# Mutations in a nanobody against a *Nocardia mexicana* family I36 peptidase inhibitor

Target sequence: MAVASAPVIAAAPAQAALECPYPNVCFYDDSGRRTGEFNDVTSEWQNIPPGAASHGARLAYNTRNDDVAYLRFEGGKQLCLPPGQVFDLSNGTLNGIRIAKSAKCE

Starting nanobody (the binder), numbered sequentially along its chain: QVQLVESGGGLVQPGGSLRLSCAASGSDGLNWIMGWYRQAPGEQRESVASMSRSGRANYADSVKGRFTISRDNAKNTVALQMNSLKPEDTAVYYCHARVIEPPYRVDYWGQGTQVTVSS

The predicted pose of the binder on its target:
Amino acid sequence: MAVASAPVIAAAPAQAALECPYPNVCFYDDSGRRTGEFNDVTSEWQNIPPGAASHGARLAYNTRNDDVAYLRFEGGKQLCLPPGQVFDLSNGTLNGIRIAKSAKCE
Amino acid sequence: QVQLVESGGGLVQPGGSLRLSCAASGSDGLNWIMGWYRQAPGEQRESVASMSRSGRANYADSVKGRFTISRDNAKNTVALQMNSLKPEDTAVYYCHARVIEPPYRVDYWGQGTQVTVSS
């Protein structure tokens, strides 16, 4: 008799790494493929222009421990991505990033 | 740990309609993709419909025009409206969620709900 393998809630769900090495801020497309990474702390915006692989990215992941990432979108909207966090970027078109030496979004 | 709870399955005549619903609970992760798969006896589980958090839907060719997926991000629910049902739609339907839980993305599955289309 074959053993019936009922789904068990305690069984580990299938999982895969997001593949973002510390200390990067990584961007991903709608399929979850990583399209770019940034790690420089700068006082100026790092542009992500039309044609760049991460322009209009759908997800961002900040692996840093003590630095926020400011994200800029077409239209001028900005978001602050805290250390260790992910953001869904689907409601805008990403065009810039600035990593700052603050551990908290202000 | 995410839990997915399906409802709405049952027995229906060909040409009929059913609406499946699924609610996700139990995680602070980002519910990135929600959708439905189905599996008939002796067959591999196949994607039926999925919807990204932004509202982009994808459908299997065999259900286009008959099935409509929708989701409510505030309630973490996904629904599948199934119209013009055919006997070949008979299967166990599973809710699926892909959740971003850094540093991982994790796939969760419901227990399944039976849909039977028969005269």
């Amino acid at each position: 008799m074959a053993v019936a393998s009922a789904p068990v809630i305690a069984a580990a769900p299938a999982q895969a790494a997001l593949e973002c090495p510390y200390p990067n801020v990584c961007f991903y497309d709608d399929s979850g493929r990583r399209t770019g990474e940034f790690n420089d702390v700068t006082s100026e915006w790092q542009n992500i222009p039309p044609g760049a692989a991460s322009h209009g990215a759908r997800l961002a992941y900040n692996t840093r421990n003590d630095d926020v990432a400011y994200l800029r979108f077409e239209g001028g909207k900005q978001l602050c991505l805290p250390p260790g966090q992910v953001f869904d970027l689907s409601n805008g078109t990403l065009n810039g990033i600035r990593i700052a030496k603050s551990a908290k979004c202000e | 740990q995410v839990q997915l709870v399906e409802s709405g399955g049952g027995l229906v005549q060909p040409g009929g309609s059913l609406r499946l619903s699924c609610a996700a609970s139990g995680s602070d992760g980002l519910n990135w993709i929600m959708g439905w798969y189905r599996q008939a006896p002796g067959e591999q589980r196949e994607s039926v419909a999925s919807m990204s958090r932004s509202g982009r839907a994808n459908y299997a060719d065999s259900v286009k025009g008959r099935f409509t997926i929708s989701r409510d991000n505030a309630k973490n629910t996904v629904a599948l409206q199934m119209n013009s049902l055919k006997p070949e739609d008979t299967a166990v339907y599973y809710c699926h969620a892909r959740v971003i839980e850094p540093p991982y993305r994790v796939d969760y599955w419901g227990q399944g709900t039976q849909v039977t289309v028969s005269s």

All structures here are predicted, and each effect comes from comparing computed interfaces rather than from measurement.

## Arg56→Ser + Ile100→Leu + Asp107→Ser

The starting design is the first incumbent. Its CDR2 residue Arg56 forms a salt bridge with target Asp30, close to the like-charged target Arg58. In CDR3, Ile100 rests against target Leu18, Leu59 and Val86, and Asp107 shares a backbone hydrogen bond with target Ala14.

The variant ranks far lower and cannot be placed reliably on the target. Losing the salt bridge or reshaping a hydrophobic contact could each contribute.

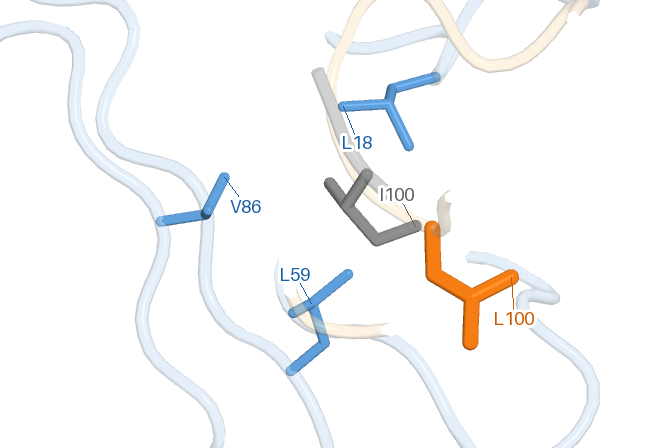
Ile100→Leu, overlaid on the earlier pose near target Leu18, Leu59 and Val86, with the old side chain gray, the new one orange and target residues blue. The close-ups each come from a single predicted structure, whose polar contacts are dashed; the text goes by what most predictions agree on, which may be fewer bonds.

## Pro102→Trp + Arg105→Tyr

Both mutations put aromatic rings into CDR3. Pro102 lies against target Tyr61 and Val86, while Arg105 contacts target Ala16 and bonds to it backbone to backbone.

This pair falls far below the incumbent, with no dependable pose. Proline restricts the backbone, so tryptophan may both loosen the loop and crowd the site, although Tyr105 could also be responsible.

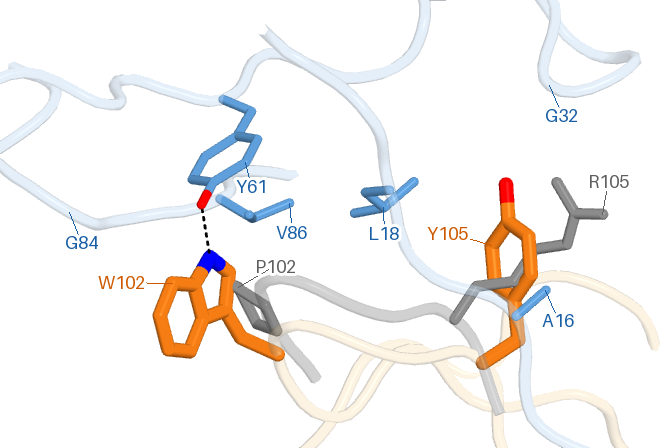
Arg105→Tyr and Pro102→Trp with target Ala16, Leu18, Tyr61 and Val86.

## Ser54→Asp + Pro103→Trp

Ser54 in CDR2 only grazes target Ser90. Pro103 in CDR3 makes a backbone hydrogen bond with target Leu18.

The result ranks much lower, and its position on the target is uncertain. Aspartate brings negative charge to a loop facing target Asp30, and removing proline may disturb the backbone geometry that meets Leu18.

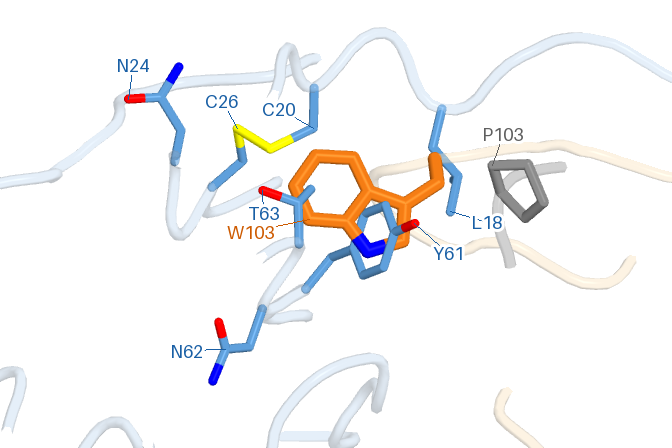
Pro103→Trp, overlaid on the earlier pose near target Leu18, Tyr61 and Asn62.

## Gly29→Leu + Leu30→Phe + Tyr104→Arg

In CDR1, Gly29 has no consistent target contact and Leu30 leans on target Asp88. Tyr104 in CDR3 lies along target Gln15, Ala16 and Ala17.

Together the mutations rank lower. No trustworthy pose emerges, so contacts cannot separate the effect of a bulkier CDR1 from that of a charge beside the target's alanines.

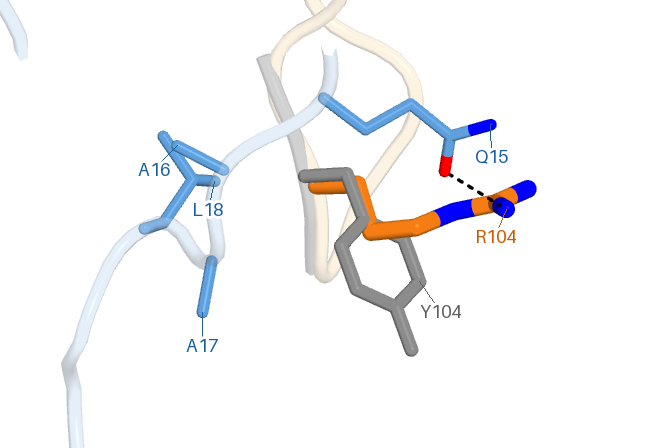
Tyr104→Arg beside target Gln15, Ala16, Ala17 and Leu18.

## Tyr104→Leu + Arg105→Val + Val106→Thr

These CDR3 residues follow a largely nonpolar stretch of the target. Tyr104 covers Gln15 to Ala17, Arg105 pairs with the Ala16 backbone, and Val106 touches Pro13 and Gln15.

The variant ranks higher and becomes the incumbent. Leu104 only brushes target residues 15 to 18. Val105 keeps the backbone bond and meets target Leu18, while Thr106 retains valine's contacts and adds a hydrogen bond to Gln15. Elsewhere, binder Trp32 loses contact with target Asp88, and Ile100 with Leu18. Valine and threonine are β-branched and favor extended backbones, which plausibly suits pairing with a target strand, but the gain belongs to the three mutations jointly.

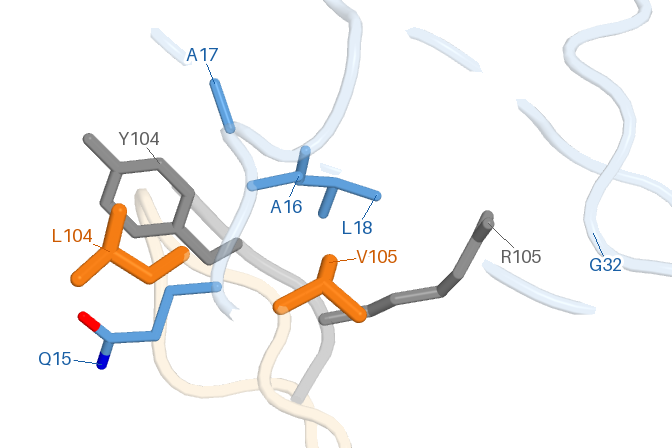
Arg105→Val and Tyr104→Leu along target Gln15 to Leu18.

## Asn31→Val

Asn31 sits in CDR1 and makes no lasting contact with the target.

With valine, the design ranks higher and is carried forward. Val31 also stays clear of the target, and binder Arg56 loses its close packing with target Asp30 while keeping the salt bridge. The contacts do not explain the gain; an effect on CDR1 shape is possible.

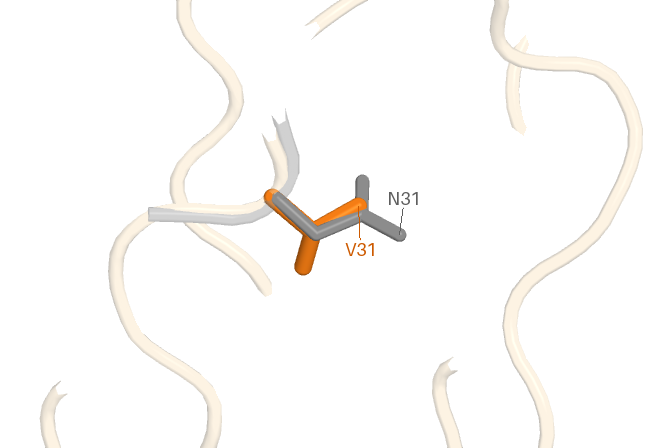
Asn31→Val, with no target residue near enough to be drawn.

## Pro102→Phe + Val105→His + Asp107→Phe

Within CDR3, Pro102 touches target Tyr61 and Val86, and Val105 touches target Leu18. The backbones of Val105 and Asp107 bond to target Ala16 and Ala14, respectively.

The ranking drops far lower, and the prediction settles on no reliable arrangement. The larger rings may obstruct the close approach that backbone pairing needs.

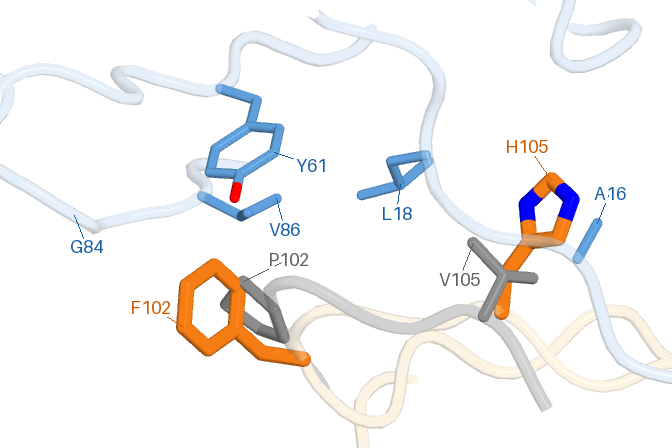
Val105→His and Pro102→Phe with target Ala16, Leu18, Tyr61 and Val86.

## Arg56→Phe + Pro102→Tyr + Leu104→Phe

Binder Arg56 holds the salt bridge to target Asp30, Pro102 sits against target Tyr61 and Val86, and Leu104 skims target residues 15 to 18.

Far lower than the incumbent, this variant also lacks a credible pose. Every aromatic replacement of Pro102 has now accompanied a steep fall, suggesting that its compact ring matters, though other mutations were always present.

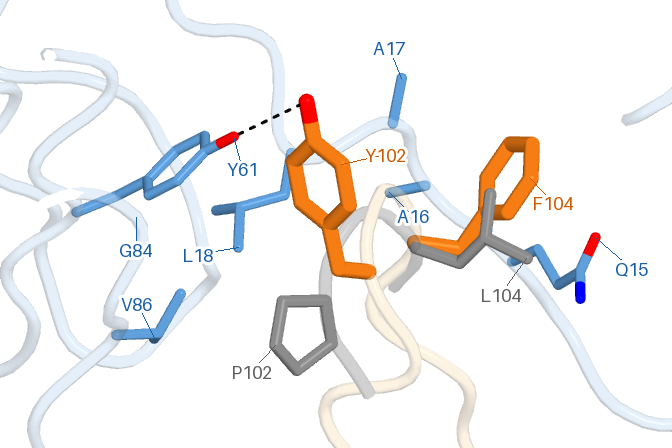
Pro102→Tyr and Leu104→Phe near target Gln15 to Leu18, Tyr61 and Val86.

## Trp32→Arg + Ser54→Ile + Leu104→Val

Trp32 in CDR1 lies against target Arg58 and Leu59. In the incumbent, Ser54 hydrogen-bonds to target Asp30, and Leu104 lightly touches target residues 15 to 18.

The combination ranks far lower. Arg32 bonds to the backbone of target Asp30 and Ser31 instead of covering Arg58 and Leu59. Ile54 contacts target Asp30, Arg58 and Ser90 without the hydrogen bond, and Val104 meets Gln15. The likely cost is a double mismatch: a charge replaces a broad nonpolar ring, and a hydrocarbon replaces a hydroxyl beside an acid.

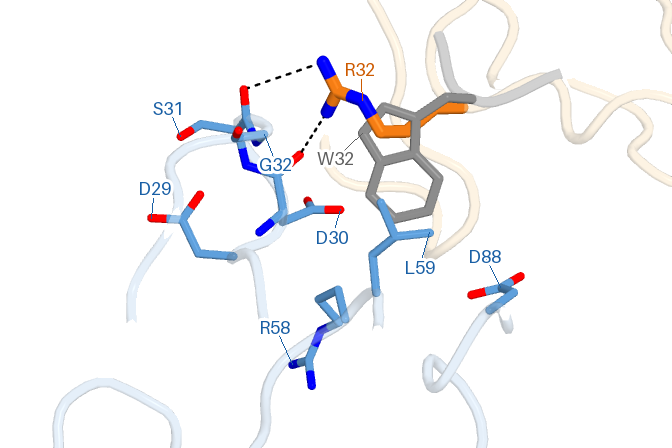
Trp32→Arg among target Asp30, Ser31, Arg58 and Leu59.

## Thr106→Glu

Binder Thr106 contacts target Pro13 and Gln15 and hydrogen-bonds to the latter.

Glutamate here ranks lower. It still touches Gln15 but gives up both the hydrogen bond and Pro13, while binder Arg56 regains close contact with target Asp30. This single mutation suggests that the site prefers a short, neutral side chain able to serve both neighbors.

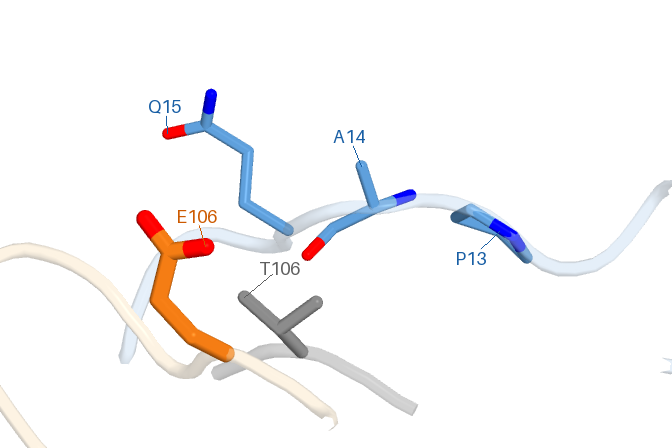
Thr106→Glu beside target Pro13, Ala14 and Gln15.

## Ser54→Thr + Pro103→Leu + Thr106→Trp

All three binder residues make hydrogen bonds: Ser54 to target Asp30, Pro103 through its backbone to target Leu18, and Thr106 to target Gln15.

The variant ends up much lower, without a well-defined pose. Threonine preserves a hydroxyl at position 54, so the more drastic CDR3 mutations are the likelier causes.

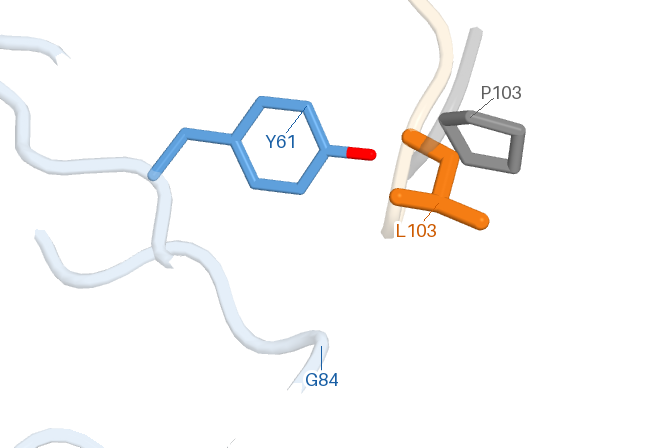
Pro103→Leu near target Tyr61 and Gly84.

## Pro103→Leu + Thr106→Ser

This pair alters Pro103, the backbone partner of target Leu18, and trims the methyl group from Thr106, which touches target Pro13 and Gln15.

It too ranks far lower, and its placement is unresolved. Because serine keeps the hydroxyl, suspicion falls on the loss of proline's rigidity, although threonine's branching may also matter.

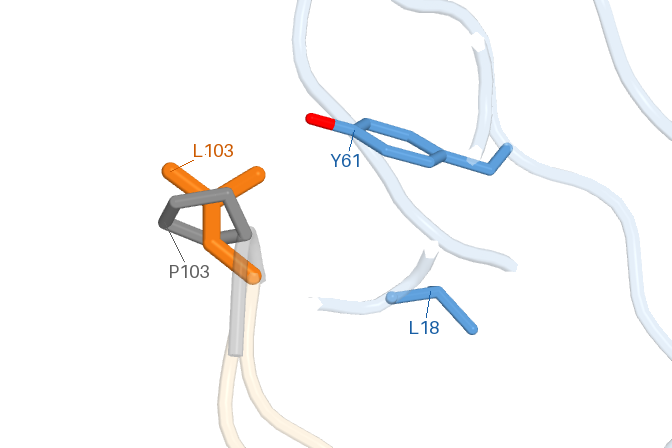
Pro103→Leu with target Leu18 and Tyr61.

## Ser52→Gly

Ser52 in CDR2 hydrogen-bonds to target Asp30, and glycine removes its side chain.

The ranking is essentially unchanged, so the incumbent stays. Gly52 makes only slight contact with Asp30. Binder Trp32 leaves target Arg58 and gains target Leu18, Tyr28 and Gly32, which may offset the lost hydrogen bond.

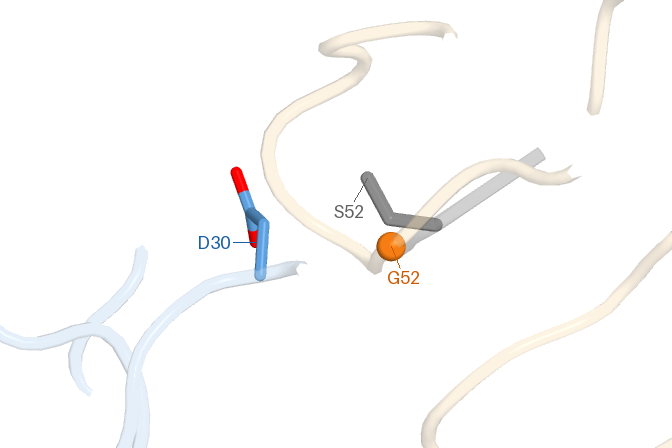
Ser52→Gly beside target Asp30.

## Ser52→Gly + Ile100→Val

The removal of binder Ser52's bond to target Asp30 is now combined with a shortening of Ile100, which touches target Leu59 and Val86.

This variant ranks higher, and both mutations enter the incumbent. Gly52 grazes Asp30, and Val100 keeps only the Val86 contact. Binder Trp32 exchanges target Arg58 for Tyr28 and Gly32, and binder Ile33 reaches target Ser31. Since Ser52→Gly alone is neutral, the gain appears to depend on Val100, at least alongside glycine. The smaller branched residue may let neighboring loops settle more closely.

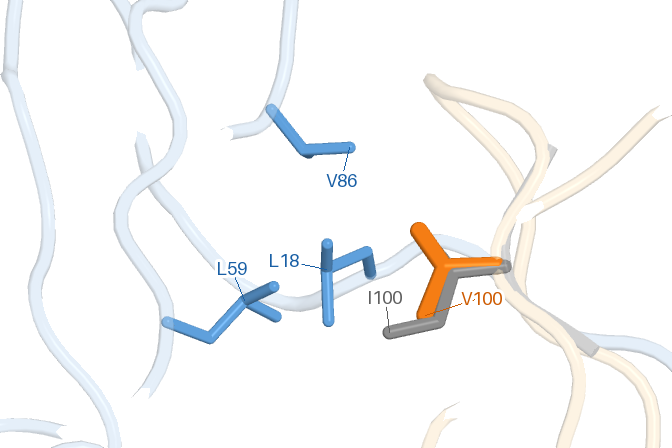
Ile100→Val with target Leu18, Leu59 and Val86.

## Arg53→Tyr

Arg53 in CDR2 lies against target Asp88 and forms a salt bridge with it.

Tyrosine ranks far lower, and the pose shifts. Tyr53 still touches Asp88, with a hydrogen bond involving backbone, but the charge pair is gone. Binder Leu30 moves from target Asp88 to Val86, and Trp32 trades target Tyr28 and Gly32 for Asp30 and Arg58. The salt bridge therefore seems to anchor the nanobody's orientation.

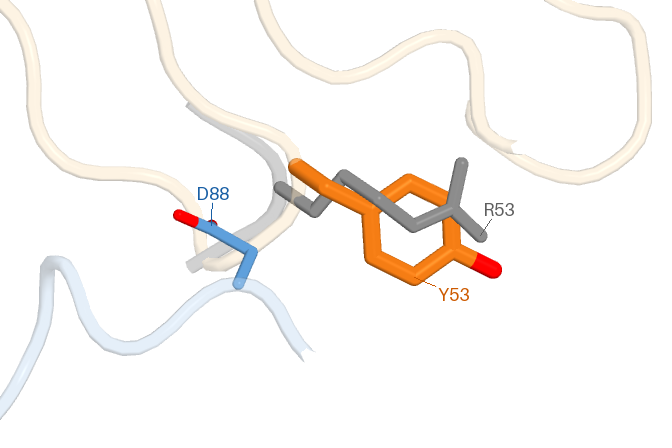
Arg53→Tyr at target Asp88, with the old binder overlaid on the new pose.

## Gly52→Lys + Thr106→His

Binder Gly52 is at the edge of contact with target Asp30. Thr106 touches target Pro13 and hydrogen-bonds to Gln15.

The pair ranks much lower. Lys52 reaches Asp30 without forming a salt bridge, and His106 only skims Gln15. Binder Trp32 loses target Tyr28, Ile33 loses target Ser31, and Ser54 loses a backbone hydrogen bond with target Ser90. Added bulk at either position may prevent a close fit.

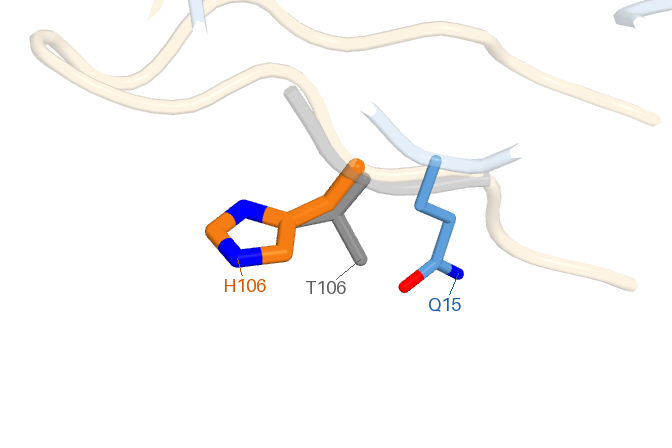
Thr106→His near target Gln15, with the old binder overlaid on the new pose.

## Leu104→Arg + Val105→Leu + Thr106→Leu

In the incumbent's CDR3, Leu104 touches target Gln15, Val105 touches Ala16 and Leu18 while pairing with the Ala16 backbone, and Thr106 engages Pro13 and Gln15.

These mutations leave the design far lower. Leu105 keeps the backbone bond and contacts target Ala17 and Leu18, but Arg104 merely brushes Ala16, and Leu106 has only faint contact with Gln15. Losing the threonine's interactions and the β-branching along the strand probably contributes.

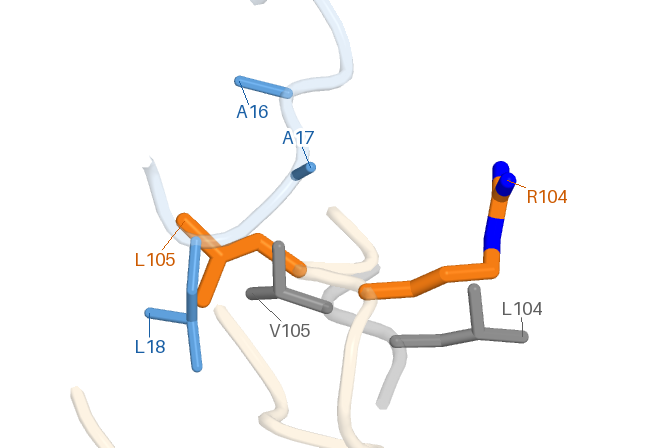
Val105→Leu and Leu104→Arg near target Ala16, Ala17 and Leu18, with the old binder overlaid on the new pose.

## Pro103→Leu + Thr106→Ser + Asp107→Tyr

Binder Pro103 and Asp107 pair with the backbone of target Leu18 and Ala14, respectively. Between them, Thr106 contacts target Pro13 and Gln15.

The variant ranks far lower, although both backbone bonds survive and Ser106 keeps Pro13 and the Gln15 hydrogen bond. Leu103 gains target Tyr61, Tyr107 rests on Ala14, binder Ile33 reaches target Asp30, and Ser54 bonds to target Arg58. However, binder Pro102 loses Tyr61 and Val86, and Leu104 loses Gln15. Pro103 may thus serve to position its neighbors.

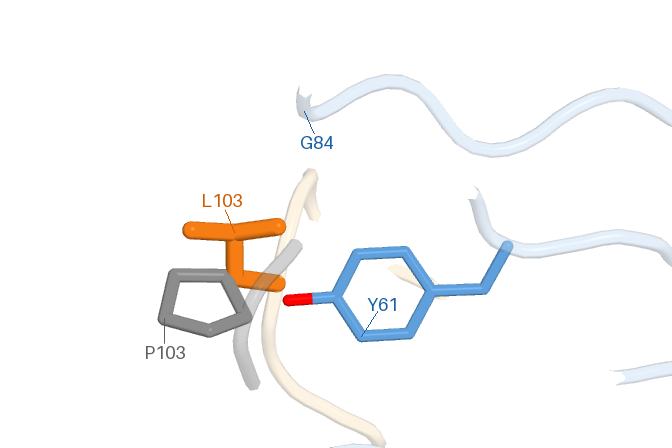
Pro103→Leu beside target Tyr61 and Gly84.

## Leu104→Tyr + Val105→Phe + Thr106→Val

Binder Leu104 meets target Gln15, Val105 lies against target Ala16 and Leu18, and Thr106 touches Pro13 and bonds to Gln15. The mutations restore the starting residues at 104 and 106 and enlarge 105.

The design ranks far below the incumbent. Tyr104 again spans target Gln15 to Ala17, while Val106 only contacts Gln15, without a hydrogen bond. Phe105 keeps the backbone bond and extends to target Leu18, Gly32 and Leu59. Binder Trp32 moves from target Tyr28 and Gly32 toward Asp30 and Arg58, Val100 regains target Leu59, and Ser54 loses its bond with target Ser90. The phenyl ring may be competing for the tryptophan's space.

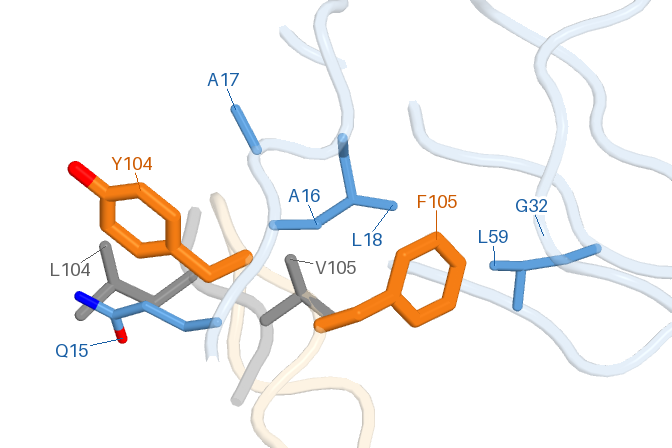
Val105→Phe and Leu104→Tyr with target Gln15 to Leu18, Gly32 and Leu59.

## The final design

The best design carries Asn31→Val + Ser52→Gly + Ile100→Val + Tyr104→Leu + Arg105→Val + Val106→Thr. It ranks far higher than the start, and its interface is predicted with moderate confidence.

Final sequence: QVQLVESGGGLVQPGGSLRLSCAASGSDGLVWIMGWYRQAPGEQRESVASMGRSGRANYADSVKGRFTISRDNAKNTVALQMNSLKPEDTAVYYCHARVVEPPLVTDYWGQGTQVTVSS

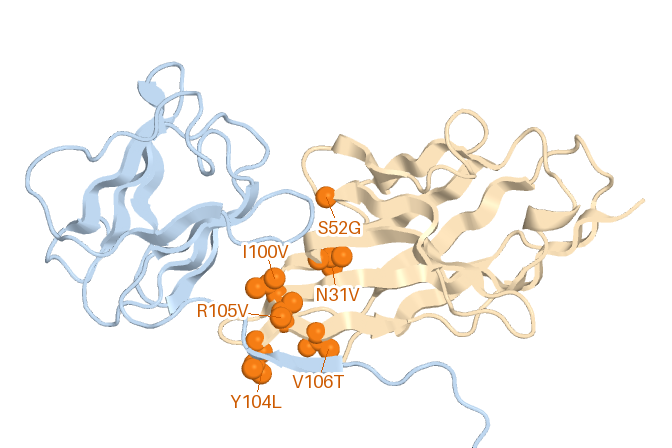
The final complex, with the target pale blue, the binder pale orange and side chains that differ from the start as orange spheres.

## What the target wants from a binder

The predictions favor a CDR3 that runs along the target's strand, with backbone bonds from binder positions 103, 105 and 107 to target Leu18, Ala16 and Ala14. Compact side chains suit this loop: valine at 100 against target Val86, prolines at 102 and 103, leucine at 104, valine at 105 against Leu18, and threonine at 106 to touch Pro13 and bond to Gln15. Binder Tyr108 and Trp109 extend the contact to target Pro13 and Ala11, but were never varied.

In the other loops, the predictions favor arginine at 53 opposite target Asp88, tryptophan at 32 against target Tyr28, Gly32 and Leu59, and serine at 54 to bond with target Asp30. Small residues suit position 52, and valine at 31 helps without touching the target.

The clearest things to avoid, each shown by a single mutation, are giving up the Arg53 salt bridge and placing glutamate at 106. Replacing either proline or Trp32, or adding bulk at 105 and 106, is also disfavored, though that evidence comes from combined mutations.